Fitting a minibinder to an EthD domain

A proline sits between two acidic residues in a surface loop of this EthD domain-containing protein from Actinomycetes. That loop, a neighboring strand and a stretch of helices form the site for an 88-residue helical minibinder.

Target sequence: MYRMTVIYDHPDDPEAFLRHYREVHAVLTSKMPKLRSYQWGVCEMPDGSTPPHFVVATLDWASKDDALAAMQSPEGQAGAADLGGFTEPDKVRLVFSELTDAV

Starting binder: SESLEETKERIQRELKEKFKNASLEEKERVVREKMEEVNRNQSDAAAAFMLFFVILYVVLEEAPDGESVDLFQVAQKAAKEAYRRRNQ

Folding the sequences together gives this model.
Amino acid sequence: MYRMTVIYDHPDDPEAFLRHYREVHAVLTSKMPKLRSYQWGVCEMPDGSTPPHFVVATLDWASKDDALAAMQSPEGQAGAADLGGFTEPDKVRLVFSELTDAV
Amino acid sequence: SESLEETKERIQRELKEKFKNASLEEKERVVREKMEEVNRNQSDAAAAFMLFFVILYVVLEEAPDGESVDLFQVAQKAAKEAYRRRNQ
């Protein structure tokens, strides 16, 4: 499994961010080819303090090649373009990892 | 003027060409220059995001395995720094 992790910094308007993400962005992103899983959540600190990041999303494909093809696809490009509708380039961080099962 | 699709294709072509026989340092410089070009020329955040992703997936696809992580980090840092300067 190959994972793209998207880390979003705190936006100026959290309610607007979440409304757009839930109603538009997640729908577009879910259409990417060969996507095995897509989960996202609002970050929390266990003690209730403000976390350093606002939202984390994880997207999994069977392989790196599948992830790269998805990013090049019309659906992947639509998802990338939609980021401009609720965030800014300096507020998004991408991390890529090959997943290894612990057991 | 150049359409977004033409810009995407040009950036892909230029990166692939410049990655031939280049040192890691030269590849890092080219990636940074392309990220700065996107920030300078694209006022629309949606277009900027699309072109950043084009640069990132070309780096991941075309760079030798030992270089792709470093080049990817250079690209993300350059995009963040260029965007901050533009908005100051």
């Amino acid at each position: 499994m190959y994972r793209m992790t998207v880390i979003y910094d705190h936006p100026d308007d959290p309610e607007a961010f979440l409304r757009h993400y839930r109603e538009v962005h997640a729908v577009l992103t879910s259409k990417m080819p060969k996507l095995r899983s897509y989960q996202w959540g609002v970050c929390e600190m266990p003690d209730g303090s403000t976390p350093p990041h606002f939202v984390v999303a994880t997207l999994d494909w069977a392989s790196k090649d599948d992830a790269l093809a998805a990013m090049q696809s019309p659906e992947g490009q639509a998802g990338a373009a939609d980021l401009g509708g609720f965030t800014e380039p300096d507020k998004v961080r991408l991390v890529f990892s090959e997943l290894t099962d612990a057991v | 003027s150049e359409s977004l699709e033409e810009t995407k294709e040009r950036i892909q072509r230029e990166l692939k060409e410049k990655f031939k026989n280049a040192s890691l340092e030269e590849k890092e410089r080219v990636v940074r220059e392309k990220m700065e070009e996107v920030n300078r020329n694209q006022s629309d955040a949606a277009a900027a995001f699309m072109l950043f992703f084009v640069i990132l997936y070309v780096v991941l696809e075309e760079a030798p395995d030992g270089e792709s992580v470093d080049l990817f980090q250079v690209a993300q840092k350059a995009a963040k720094e260029a965007y901050r300067r533009r908005n100051q």

All structures and binding changes here are computational predictions, not measurements. Each mutant is built on the best design so far, called the baseline, and compared with it. Replacements are always in the binder.

What does K77D do? Binder K77, on helix 4, has no lasting contact with the target. Result: computed binding holds level, and the baseline stays. D77 forms a salt bridge with target R93, but binder K80 now lies near that same arginine, so repulsion may cancel the attraction.

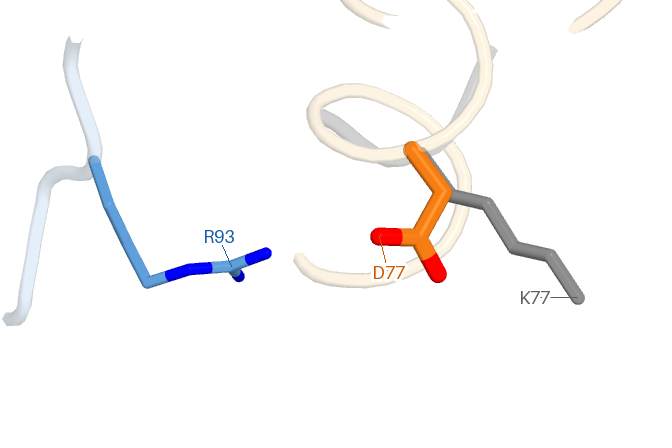
K77D beside target R93, with the old side chain gray, the new one orange and target residues blue. Throughout, dashed lines are the polar contacts of just the one model drawn; a bond that most other predictions lack is treated as absent in the text.

How does F53Y/Y57F/F72E fare? On helix 3, binder F53 touches target A80, L83 and L94, while binder Y57 meets target L68 and Q72. Binder F72, on helix 4, rests against target L94 and F96. Result: computed binding goes down sharply, with no reliable bound arrangement. A hydroxyl or a charge against greasy surface could be costly, but the replacements cannot be judged separately.

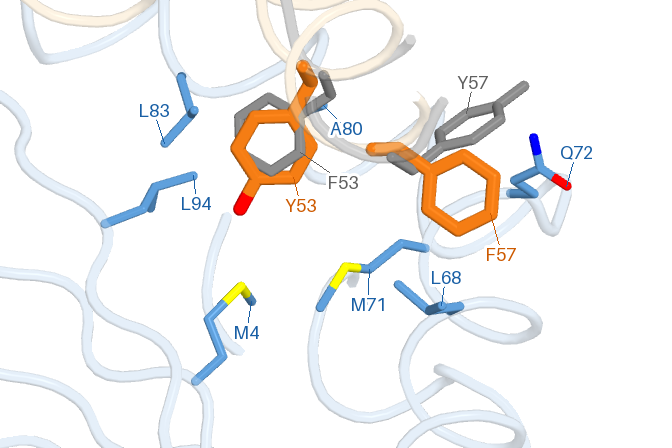
F53Y and Y57F with target L68, Q72, A80, L83 and L94.

What about F53H alone? The binder's phenylalanine reaches both target helix, at A80 and L83, and target strand, at L94. Result: there is a large drop in computed binding, and the complex becomes uncertain. Histidine is smaller and more polar, and probably suits this hydrophobic patch poorly.

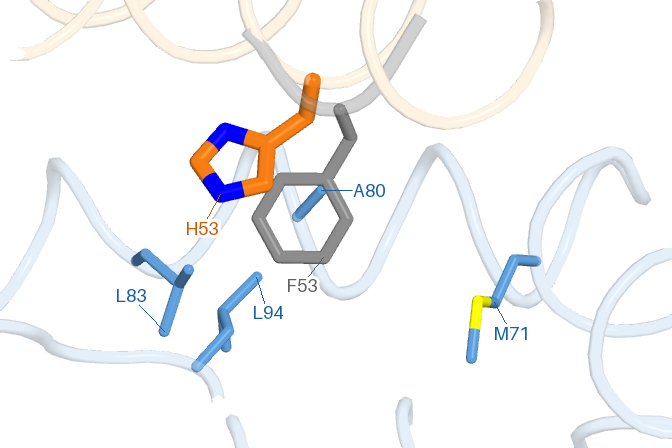
F53H among target M71, A80, L83 and L94.

What happens with F49M/F52Q/F53Q? On helix 3, binder F49 nestles among target L83, G84, T87, E88, P89 and V92. Binder F52 touches target P89, and binder F53 covers the patch just described. Result: computed binding falls steeply, and the binder cannot be placed with confidence. Trading three flat rings for flexible chains, two of them polar, likely dismantles the hydrophobic center of the interface.

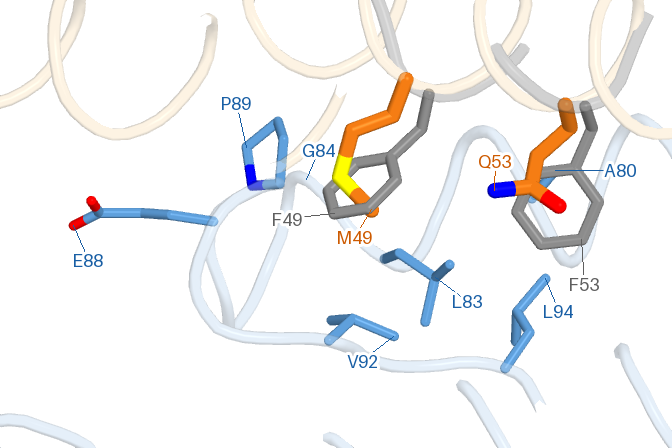
F49M and F53Q laid onto the baseline's pose, near target A80, L83, P89, V92 and L94.

Where does M50H/K80N/Y83W lead? Binder M50 lies against target Q77 and A81. On helix 4, binder K80 touches target D90, and binder Y83 runs along target E88, P89 and D90. Result: computed binding goes far down. With no dependable structure to inspect, the cause remains open.

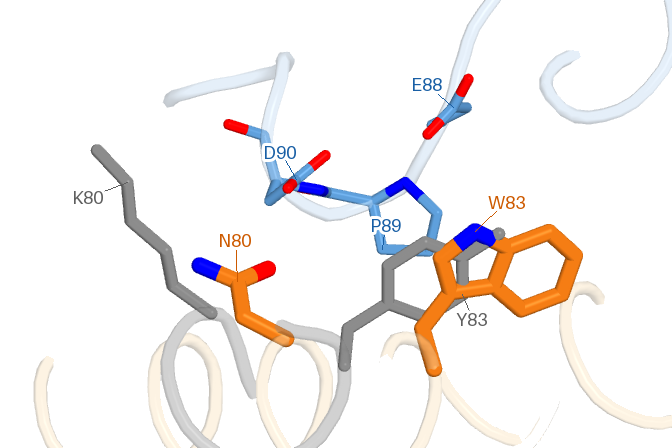
Y83W and K80N beside target E88, P89 and D90.

What does Q76I change? Binder Q76, on helix 4, hydrogen-bonds to the backbone of target L94. Result: computed binding drops heavily, leaving no convincing complex. An isoleucine side chain cannot make that bond, so a backbone group on the target's strand may be left without a partner.

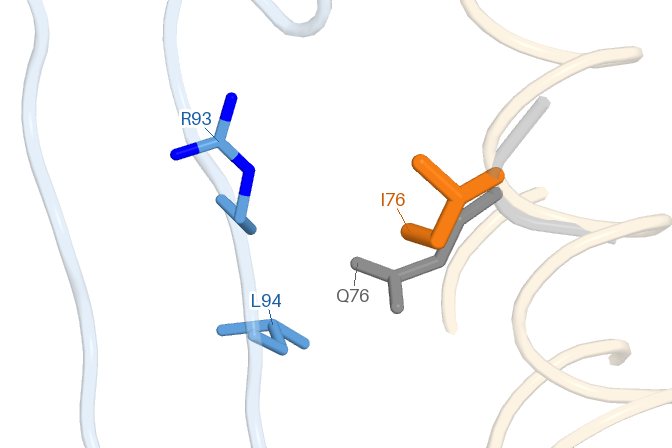
Q76I next to target R93 and L94.

How about R84K? Binder R84, near the end of helix 4, only grazes target D90. Result: computed binding is about the same, so the baseline stands. Lysine makes the same faint contact, while binder Y57 picks up target M71. Keeping the charge at a marginal position seems to change little.

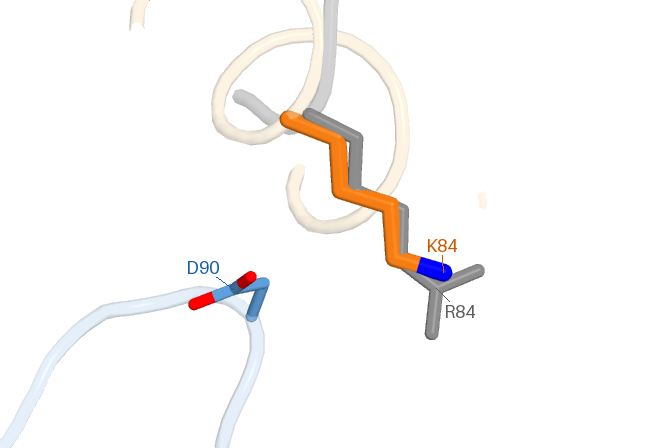
R84K near target D90.

What comes of A46L/M50E/F52H? All three lie on helix 3, where binder A46 touches target A81, binder M50 touches target Q77 and A81, and binder F52 touches target P89. Result: computed binding goes down by a wide margin, and the docking is unreliable. The mutant changes bulk, charge and polarity together, so no single replacement can be blamed.

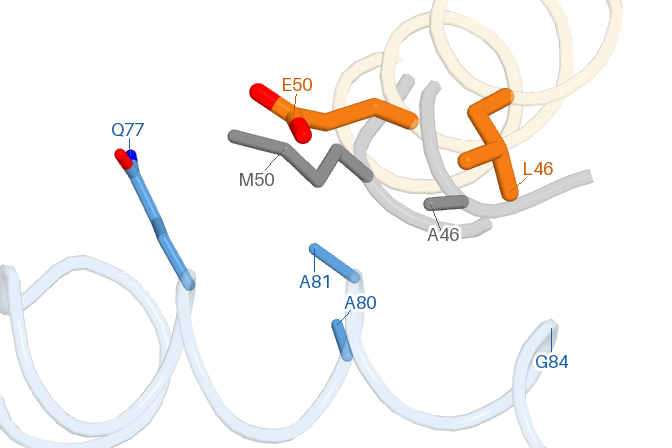
A46L and M50E facing target Q77, A80, A81 and G84.

How does A45K/A46G/K80A do? Binder A45, on helix 3, brushes target G84. Binder A46 rests on target A81, and binder K80 on target D90. Result: computed binding goes up, and this mutant becomes the baseline. K45 lies against target G84, hydrogen-bonds to its backbone and forms a salt bridge with target E88. Binder Y83 gains a hydrogen bond to E88 too. G46 makes only light contact, and binder A80 still touches target D90. A positive charge plausibly suits the acidic loop, but the gain belongs to the three replacements together.

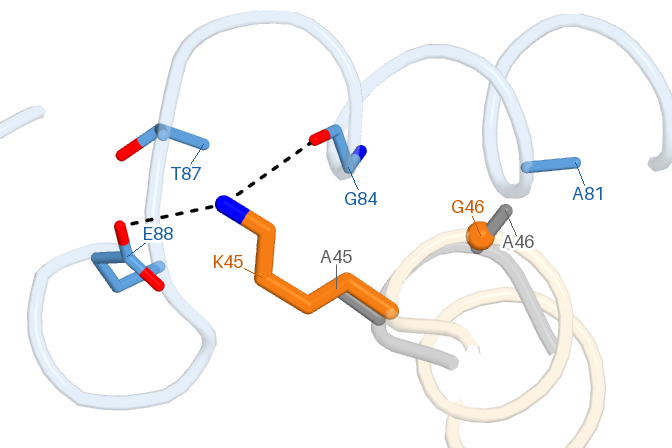
A45K and A46G with target A81, G84, T87 and E88.

What is the effect of E61K? Binder E61, on helix 3, skims target L68 and Q72. Result: up goes computed binding, and K61 joins the baseline. The lysine settles against target L68. Binder L60 reaches target M71 and binder K45 adds a hydrogen bond to the backbone of target T87, though binder Q76 loses touch with target R93. Lysine's longer hydrocarbon stem probably suits the leucine, and its charge may be more welcome near target D65.

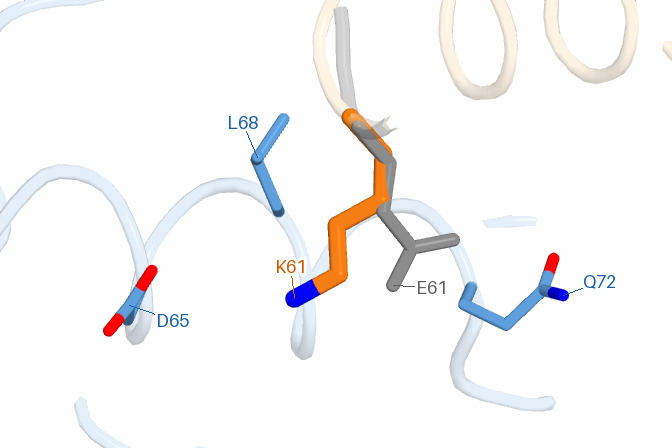
E61K near target D65, L68 and Q72.

What does K8N do? Binder K8, on helix 1, has only a glancing contact with target Q77. Result: computed binding hardly moves, and the baseline is kept. Asparagine stays just as peripheral, which probably explains the indifference, and binder Q76 regains target R93.

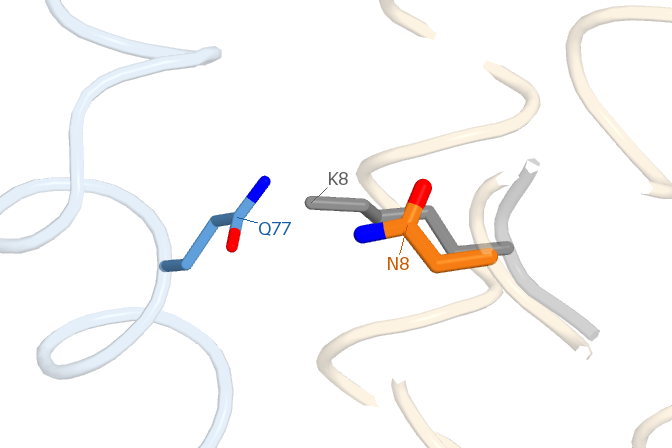
K8N near target Q77.

What happens with G46R? Binder G46 sits lightly beside target A81 and G84. Result: computed binding is essentially unchanged, so glycine stays. Arginine presses against both residues and forms a salt bridge with target D82. There is evidently room for a long side chain, but the new contacts do not explain the flat outcome.

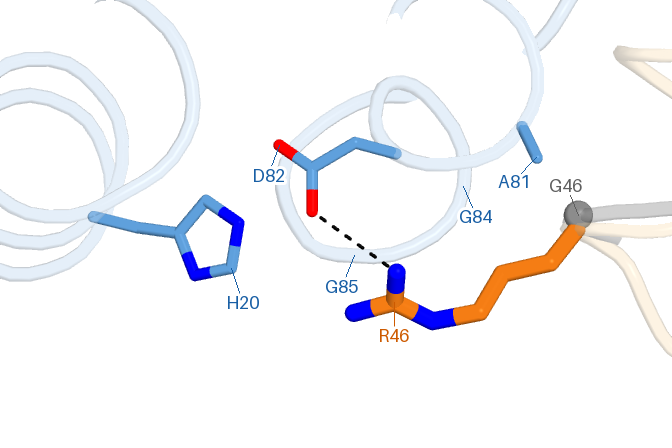
G46R with target A81, D82 and G84.

How does K45R compare? Binder K45 hydrogen-bonds to the backbone of target G84 and T87 and pairs with target E88. Result: computed binding shows no real change, and lysine remains. Arginine keeps only the bond to T87. The E88 salt bridge therefore looks dispensable, at least while a positive side chain still reaches the loop.

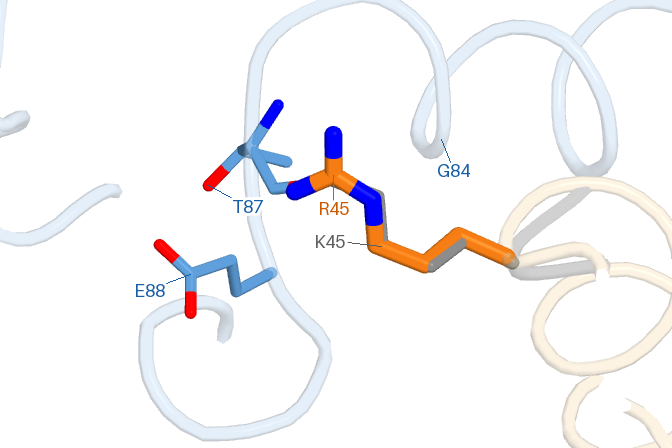
K45R beside target G84, T87 and E88.

What about K45H/F49K/A80Y? Binder K45 engages target G84, T87 and E88, binder F49 fills the space from target L83 to V92, and binder A80 touches target D90. Result: computed binding plunges, and no trustworthy complex emerges. Putting a charge where the phenylalanine sat is a likely cause, though the other replacements may contribute.

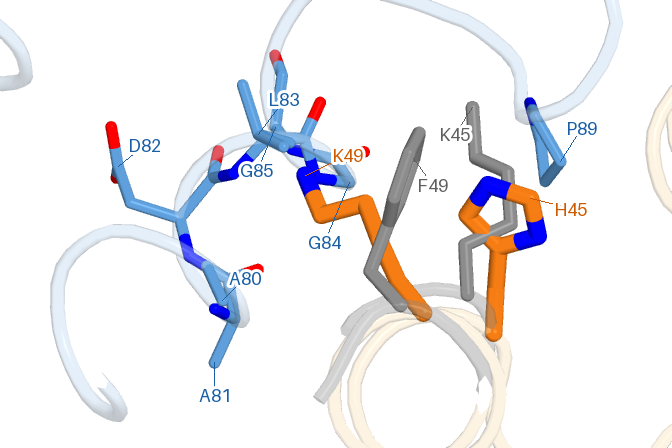
F49K and K45H laid onto the baseline's pose, near target L83, G84 and P89.

Where does F49A alone lead? The binder's ring touches target L83 and G84, the loop from T87 to P89, and V92. Result: computed binding goes down drastically, and the binder's position becomes doubtful. A methyl group cannot fill the same space, which suggests that F49 is an anchor and fits the losses in both earlier mutants that replace it.

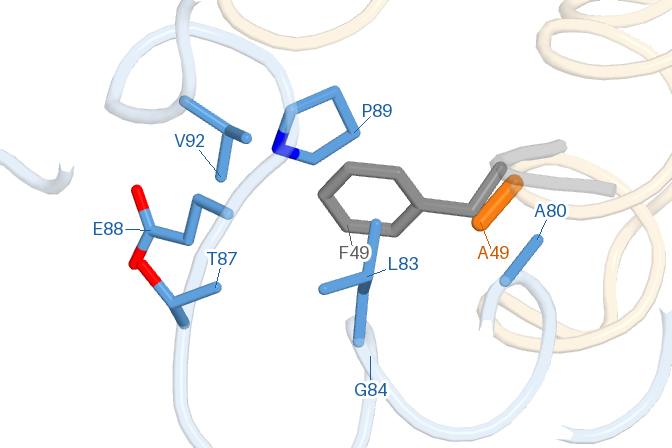
F49A among target L83, G84, T87, E88, P89 and V92.

What does F72I change? Binder F72 lies across L94 and F96 on the target's strand. Result: computed binding goes up, and I72 is carried into the baseline. Isoleucine keeps the F96 contact and gives up L94. Elsewhere, binder Q12 hydrogen-bonds to target Q72, while target K64 gains a hydrogen bond to the backbone of binder L60 and a salt bridge with binder D65. A smaller side chain that is still hydrophobic, unlike the earlier glutamate, may let this end of the binder seat better.

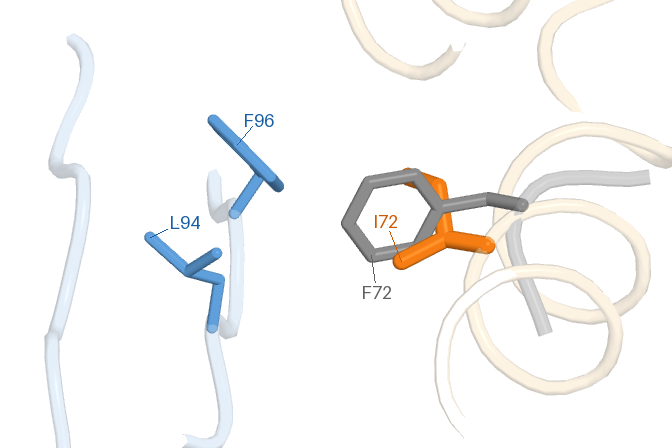
F72I against target L94 and F96.

How does N41E/M50E/Q76N fare? Binder N41, on helix 2, makes no consistent target contact, and binder M50 touches target Q77. Binder Q76 lies against target R93 and L94, hydrogen-bonding to the L94 backbone. Result: computed binding stays about even, and the baseline holds. E41 remains out of contact and E50 shifts to target A81. Binder L56 gains target L94, while binder Q12 loses its hydrogen bond. N76 preserves the backbone bond, which may be why asparagine is tolerated here when isoleucine is not.

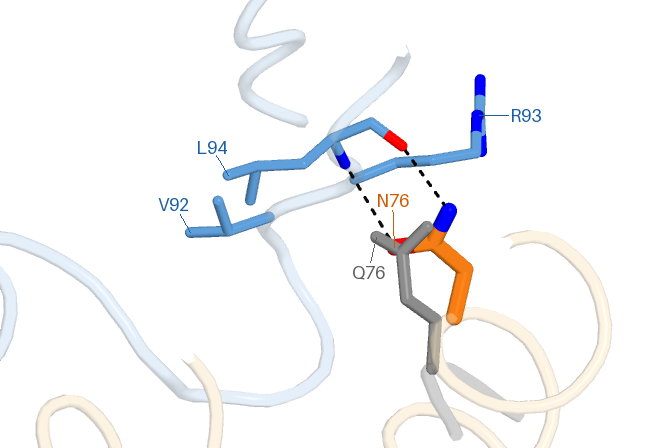
Q76N beside target V92, R93 and L94.

What comes of Y57V/Q76N/Y83W? Binder Y57 touches target L68, M71 and Q72, and binder Q76 bonds to the backbone of target L94. Binder Y83 lines the target's proline loop and hydrogen-bonds to E88. Result: computed binding goes down, and the mutant is set aside. V57 keeps the same neighbors and N76 keeps the backbone bond, but W83 loses target E88 entirely. Binder M50 and F53 gain contacts, while binder Q12 and K45 each lose a hydrogen bond and binder L60 leaves target M71. The missing tyrosine hydroxyl or the smaller residue at 57 could be responsible, but neither is tested alone.

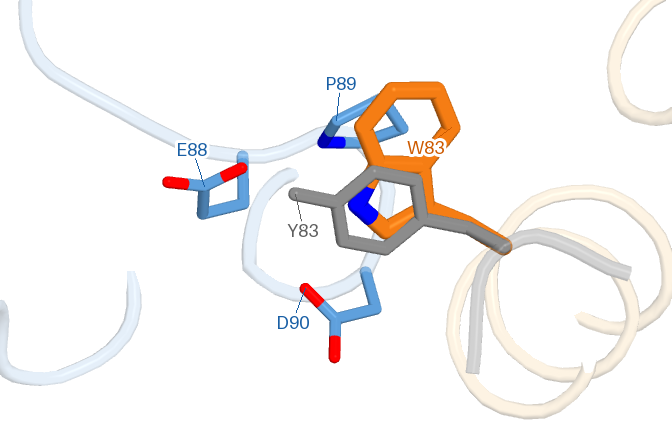
Y83W along target E88, P89 and D90.

What does M50E do by itself? Binder M50 rests against target Q77. Result: computed binding neither rises nor falls appreciably, and methionine stays. Glutamate touches target A81 instead. The position seems to tolerate a charge, which hints that the loss with A46L/M50E/F52H comes from its other replacements, although the baseline has since changed.

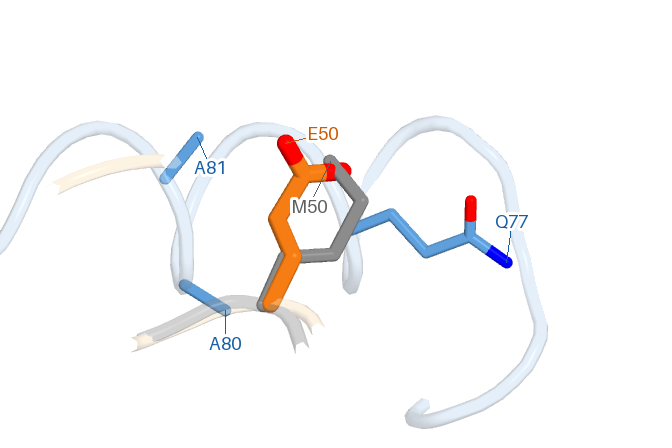
M50E facing target Q77, A80 and A81.

The best design overall carries A45K/A46G/E61K/F72I/K80A. Its computed binding is far above that of the starting binder, and its interface is predicted with confidence.

Final binder: SESLEETKERIQRELKEKFKNASLEEKERVVREKMEEVNRNQSDKGAAFMLFFVILYVVLKEAPDGESVDLIQVAQKAAAEAYRRRNQ

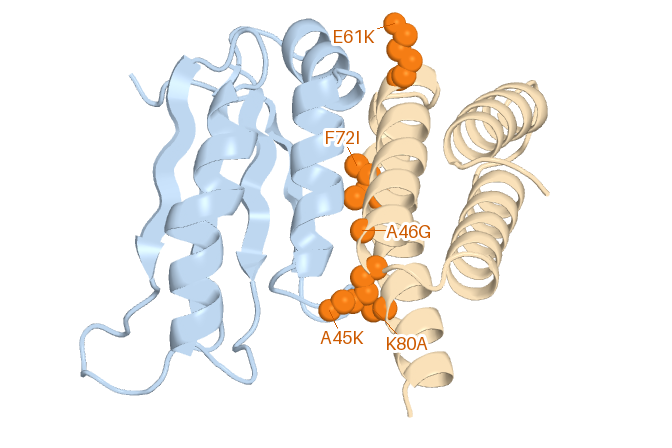
The final complex, with the target pale blue, the binder pale orange and side chains that differ from the start as orange spheres.

For this target, the predictions favor a hydrophobic center built on two binder phenylalanines: F49 between target L83 and the P89 loop, and F53 over target A80, L83 and L94. They also favor an amide at binder position 76, glutamine or perhaps asparagine, to hydrogen-bond with the backbone of target L94. At binder position 72, isoleucine is preferred to phenylalanine against target F96.

Around that center, they favor lysine or arginine at binder position 45 by the acidic loop, and lysine over glutamate at 61 beside target L68. Binder F52, Y57 and Y83 are sensible to keep, though the evidence comes only from combined replacements. Binder positions 8, 46, 50, 77 and 84 each accept a single replacement with little predicted effect, even when it adds a salt bridge. The changes to avoid are shrinking F49, making F53 polar and removing the hydrogen-bonding group at 76.